The target is a DUF4937 domain-containing protein from a Verrucomicrobiota bacterium.

Target sequence: MLAKWIAVDASNRAAFDEAQKRWSDLAEHDGFIAQVGGWVDAFPAKAGILGLWRSFGAYRQFMETGHAEIALQQKEICERIDITVAGVIMHINQPDPQLLAGSAACLRVSDVTLQPNSSPIFVARQLEIWNPALGSAEGMLGALVCRVDGNHDRFLAASFWRDRAALENFQATIFPATSKEAETDTYTKSLVSYHFALEPGWRVVKAH

Starting nanobody, numbered sequentially along the chain: EVQLVESGGGLVQAGGSLRLSCVASGIILRKTNMAWYRQPPGNERDWVATIVKTLAAYADSVKGRFTVSRDNAKNTLYLQMNSLEPEDTATYYCWDIFRKIWGQGTLVTVSS

All structures and outcomes here are computed rather than measured, with each effect reflecting how a predictive model rates the interface.

What happens if the binder takes Leu55 to Tyr in CDR2 and Phe98 to Leu in CDR3? Leu55 rests on the target's Leu127, and Phe98 on its Ile121 and Arg125. The pair is expected to hurt badly, and no reliable pose emerges. Tyrosine may crowd one contact, or leucine may underfill the other. The starting design remains the current lead.

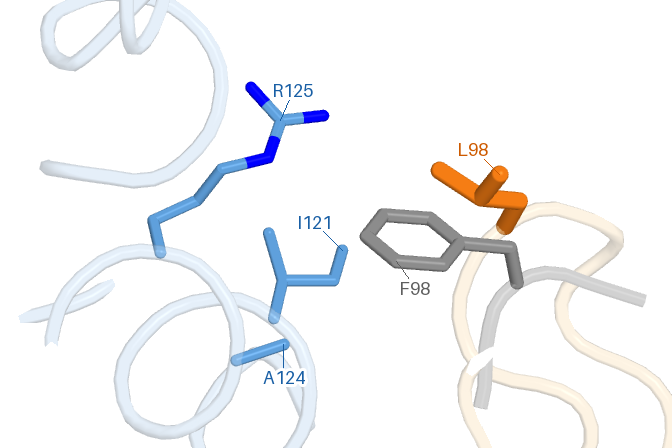
Phe98 to Leu near target Ile121, Ala124 and Arg125, with the old side chain gray, the new one orange and target residues blue. The close-ups each come from a single predicted structure, whose polar contacts are dashed; the description keeps to bonds found in a majority of the models.

How does Leu55 to Ile fare alongside Tyr58 to Pro? Besides the contact of Leu55 with target Leu127, this involves a tyrosine that just grazes target Ile89. A large loss is predicted, with the binder's placement uncertain. Isoleucine branches closer to the backbone, and proline removes a backbone hydrogen-bond donor, so either could be responsible.

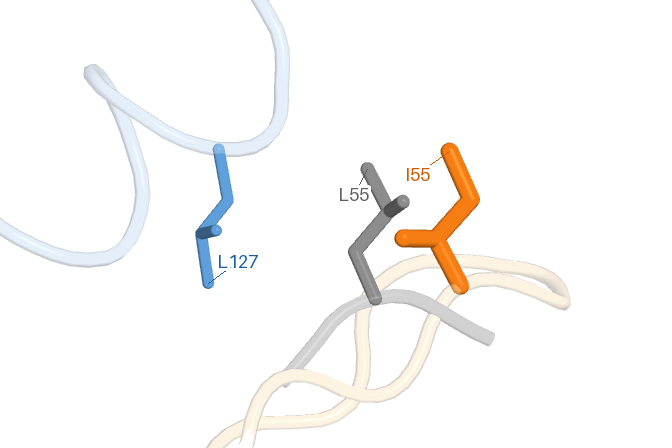
Leu55 to Ile near target Leu127.

What about Ala59 to Tyr alone? This CDR2 alanine lies at the edge of contact with the target's Ile89 and Arg147. The mutation is expected to hurt severely, leaving no trustworthy pose. A light contact need not mean spare room, and the ring may simply not fit beside these strands.

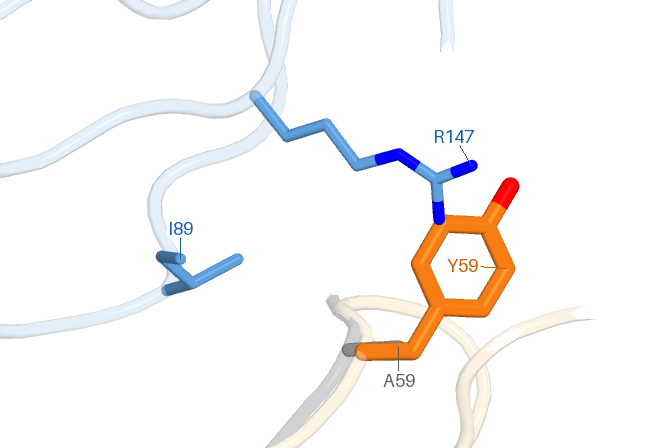
Ala59 to Tyr near target Ile89 and Arg147.

Suppose the binder takes Val52 to Gly and Leu55 to Val? Val52, in CDR2, sits against target Ala124, Leu127 and Glu128, sharing Leu127 with Leu55. This variant is expected to hurt a great deal and finds no dependable placement. Trimming both side chains probably removes too much nonpolar cover from the helix.

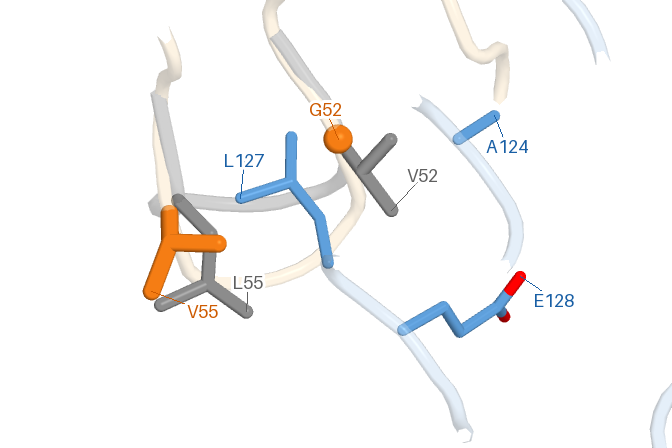
Val52 to Gly and Leu55 to Val, laid onto the earlier design's pose, near target Ala124, Leu127 and Glu128.

What does Val52 to Asn do by itself? The valine's target neighbours, Ala124, Leu127 and Glu128, are a mix of nonpolar and charged. The prediction is that it hurts sharply, and the pose becomes unreliable. Asparagine is similar in size, but its amide may give up water without finding good hydrogen-bond partners.

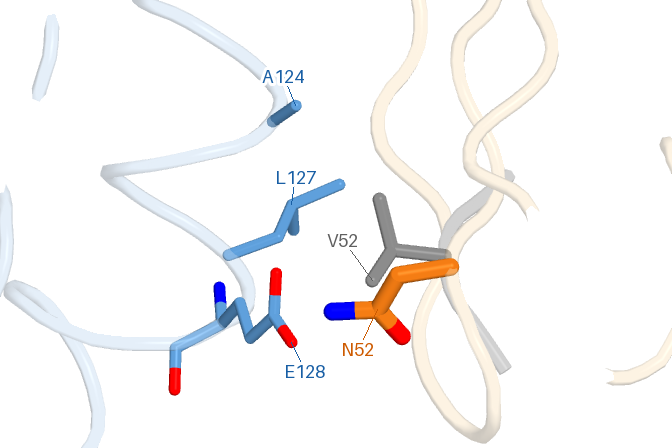
Val52 to Asn near target Ala124, Leu127 and Glu128.

And Val52 to Leu together with Asn33 to Arg? Both Val52 and Asn33, a CDR1 residue, lean on the target's Ala124. Heavy damage is expected, with no clear pose. Two longer side chains may crowd the same spot, though their effects cannot be separated.

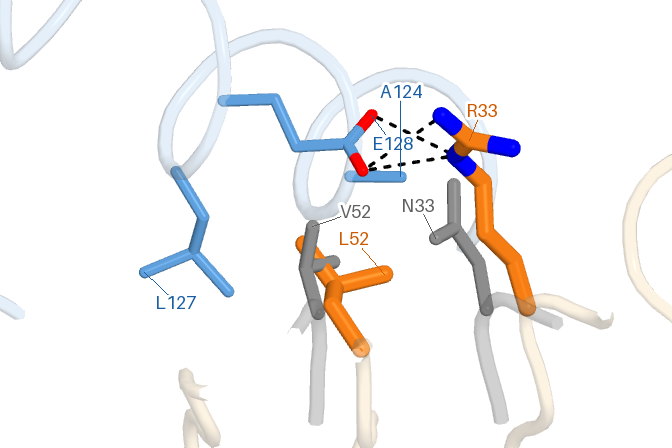
Val52 to Leu and Asn33 to Arg near target Ala124, Leu127 and Glu128.

Where do Thr50 to Tyr and Ile97 to Val lead? Thr50 in CDR2 meets target Val123 and Leu127, while Ile97 in CDR3 covers target Pro120 and Ile121. Together they are expected to hurt greatly, and the placement is left in doubt. The tyrosine could collide with the helix, while valine offers less nonpolar surface.

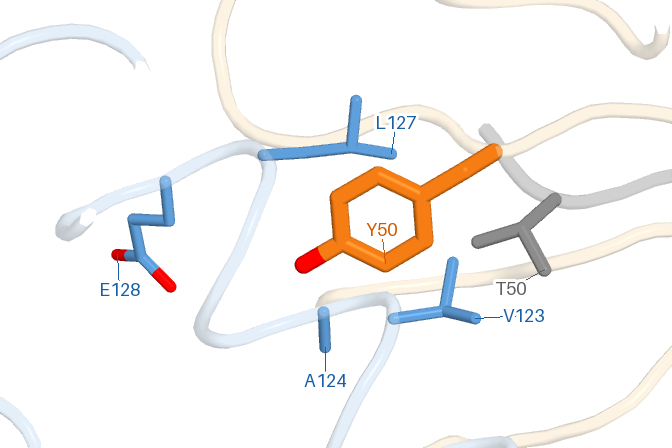
Thr50 to Tyr near target Val123, Ala124, Leu127 and Glu128.

How about Lys53 to Ala with Ala57 to Phe, both in CDR2? The lysine forms a salt bridge with target Glu128, and the alanine nestles against target Met90 and Leu127. This combination should hurt substantially, by prediction, and yields no credible pose. Phenylalanine suits nonpolar neighbours chemically but may be too big here, and the change at 53 could contribute.

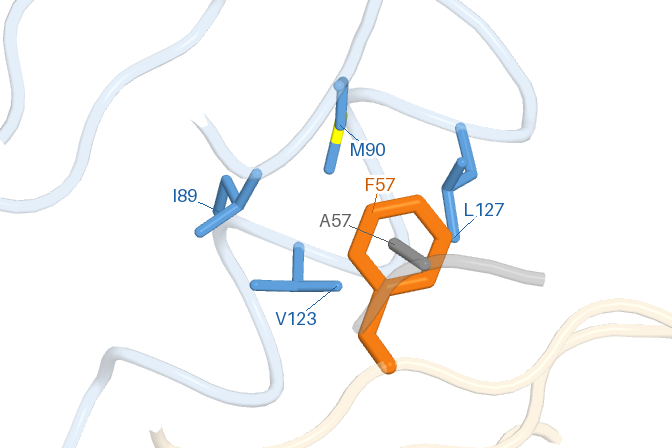
Ala57 to Phe near target Ile89, Met90, Val123 and Leu127.

What if Thr50 to Ser accompanies Ala59 to Tyr? The threonine contacts target Val123 and Leu127, and the alanine skims target Ile89 and Arg147. The variant is expected to hurt badly, without a settled pose. Tyr59 did comparable harm alone, so we learn little about serine except that it offers no rescue.

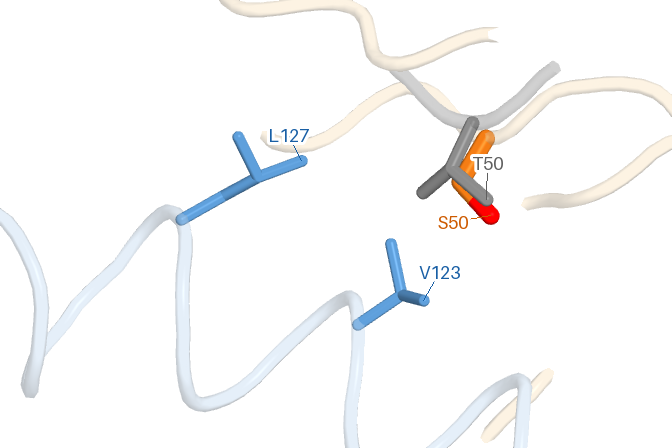
Thr50 to Ser near target Val123 and Leu127.

Now, what of Asn33 to Ser with Leu55 to Val? The old side chains lie against target Ala124 and Leu127, respectively. The pair is expected to help, and this variant becomes the current lead. Ser33 and Val55 only brush those same partners, and the binder's Trp47 loses contact with target Val123. These thinner contacts do not explain the gain, and neither mutation can yet claim it.

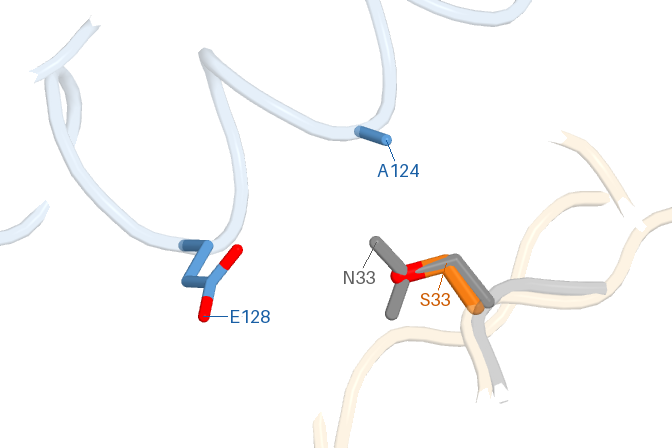
Asn33 to Ser near target Ala124 and Glu128.

How does this lead respond to Val52 to Ile and Phe98 to Tyr? Val52 touches target Ala124, Leu127 and Glu128, and Phe98 now spans target Ile121, Ala124 and Arg125. A steep loss is expected, and no convincing pose remains. Only a carbon and a hydroxyl are added, which suggests that at least one site has little tolerance for extra bulk.

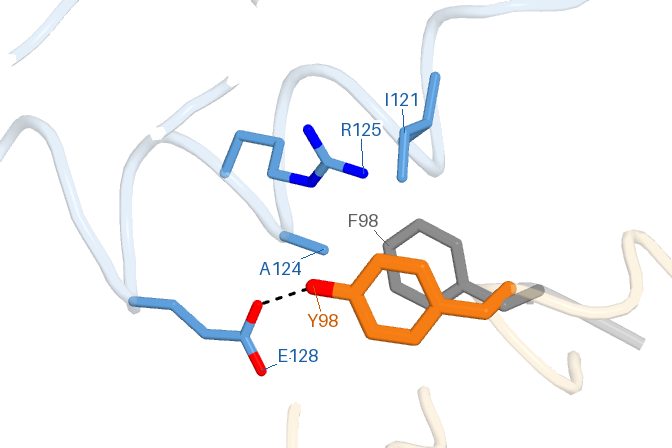
Phe98 to Tyr near target Ile121, Ala124, Arg125 and Glu128.

What happens with Val55 to Leu, restoring the original residue? The valine only just reaches target Leu127. This mutation is expected to help and is carried forward. Leucine packs against Leu127 again, probably thanks to its longer reach. The binder's Tyr37, Trp47 and Ile97 also gain contacts with target Pro120, Val123 and Ala124, respectively. The current lead now differs from the start only by Ser33, so the earlier gain can be credited to that serine.

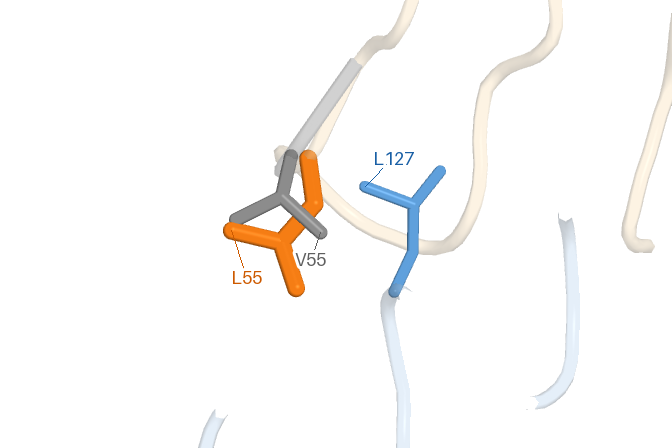
Val55 to Leu near target Leu127.

Next, what follows from Ser33 to Asn and Lys53 to Ile? Ser33 has no lasting contact with the target, while Lys53 pairs with its Glu128. The variant is expected to hurt markedly, with no secure placement. It gives up the favorable serine, but Asn33 allowed a pose in the starting design, which points to Ile53 as a further problem. A branched, nonpolar side chain may suit this loop position poorly.

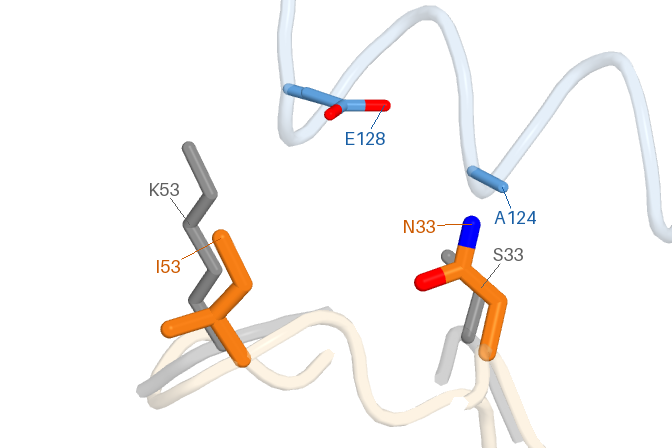
Ser33 to Asn and Lys53 to Ile near target Ala124 and Glu128.

What would Ala57 to Glu and Phe98 to Ile do? Ala57 lies against target Met90 and Leu127, and Phe98 against target Ile121, Ala124 and Arg125. They are expected to hurt considerably, and the pose is again uncertain. Burying a charge among nonpolar groups is costly, and isoleucine lacks the ring's flat face, so either might account for it.

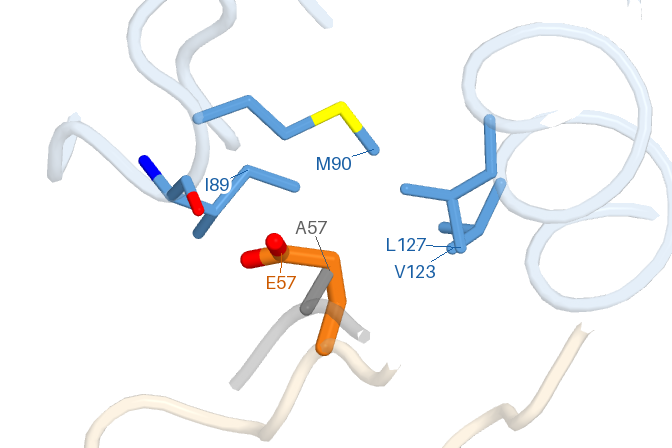
Ala57 to Glu near target Ile89, Met90, Val123 and Leu127.

And if the mutations are Lys53 to Pro and Ala57 to Gly? Lys53 holds the salt bridge to target Glu128, and Ala57 contacts target Met90 and Leu127. The pair is expected to help, and both are kept. Pro53 makes no consistent target contact, Gly57 merely grazes Leu127, and the binder shifts. Its framework Glu44 gains a salt bridge with target Arg147 and a contact with Gly150, while Trp47 reaches target Met90. In exchange, Thr50 leaves target Val123, and Val52 and Ile97 leave target Ala124. Proline may shape the loop while glycine makes room, though neither is tested alone. The salt bridge to Glu128 appears dispensable in this setting.

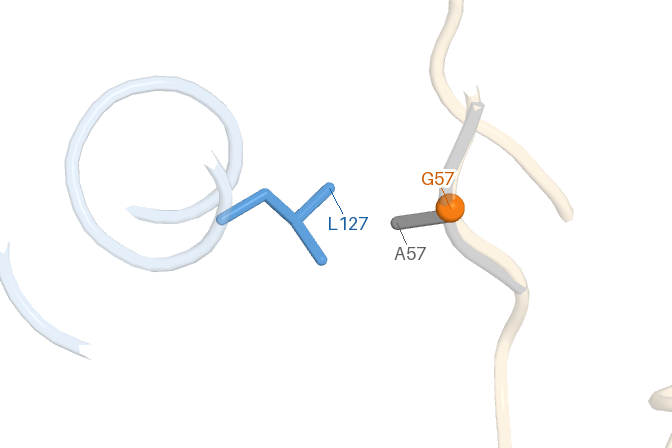
Ala57 to Gly near target Leu127, with the old binder laid onto the new pose.

That variant is the best overall, carrying Asn33 to Ser, Lys53 to Pro and Ala57 to Gly. It is predicted to be far better than the start, with a confidently modelled interface.

Final sequence: EVQLVESGGGLVQAGGSLRLSCVASGIILRKTSMAWYRQPPGNERDWVATIVPTLAGYADSVKGRFTVSRDNAKNTLYLQMNSLEPEDTATYYCWDIFRKIWGQGTLVTVSS

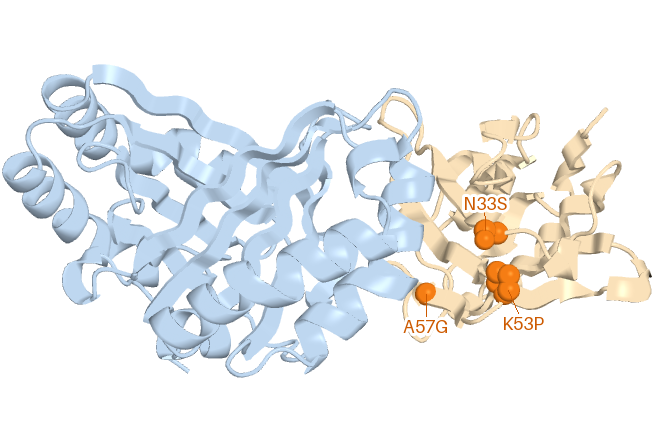
The whole final complex, with the target pale blue, the binder pale orange and side chains that differ from the start as orange spheres.

So what does this target want from a binder? The predictions favor close-fitting, largely nonpolar cover for its helical surface from Pro120 to Glu128. The binder's Tyr37, Trp95 and Ile97 meet Pro120, Ile97 and Phe98 cover Ile121, and Thr50 and Leu55 lie on Leu127, with Val52 against Glu128. Framework Trp47 bridges this surface and the target's Ile89 and Met90.

Around that core, the modelled interface relies on polar partners. The binder's acidic Glu44 and Asp46 pair with target Arg147, although Glu44 also sits near the like-charged Asp149. Binder Asp60 hydrogen-bonds to target Ile89 and His91, Thr54 to Glu128, and Lys100 to Ser118 and the backbone of Pro116.

In the binder, the predictions favor serine at 33, leucine over valine at 55, and proline at 53 paired with glycine at 57. They argue against tyrosine at 59 and asparagine at 52. Bulk at 50, bulk or charge at 57, and replacing Phe98 also look risky, though those changes were only tested alongside others.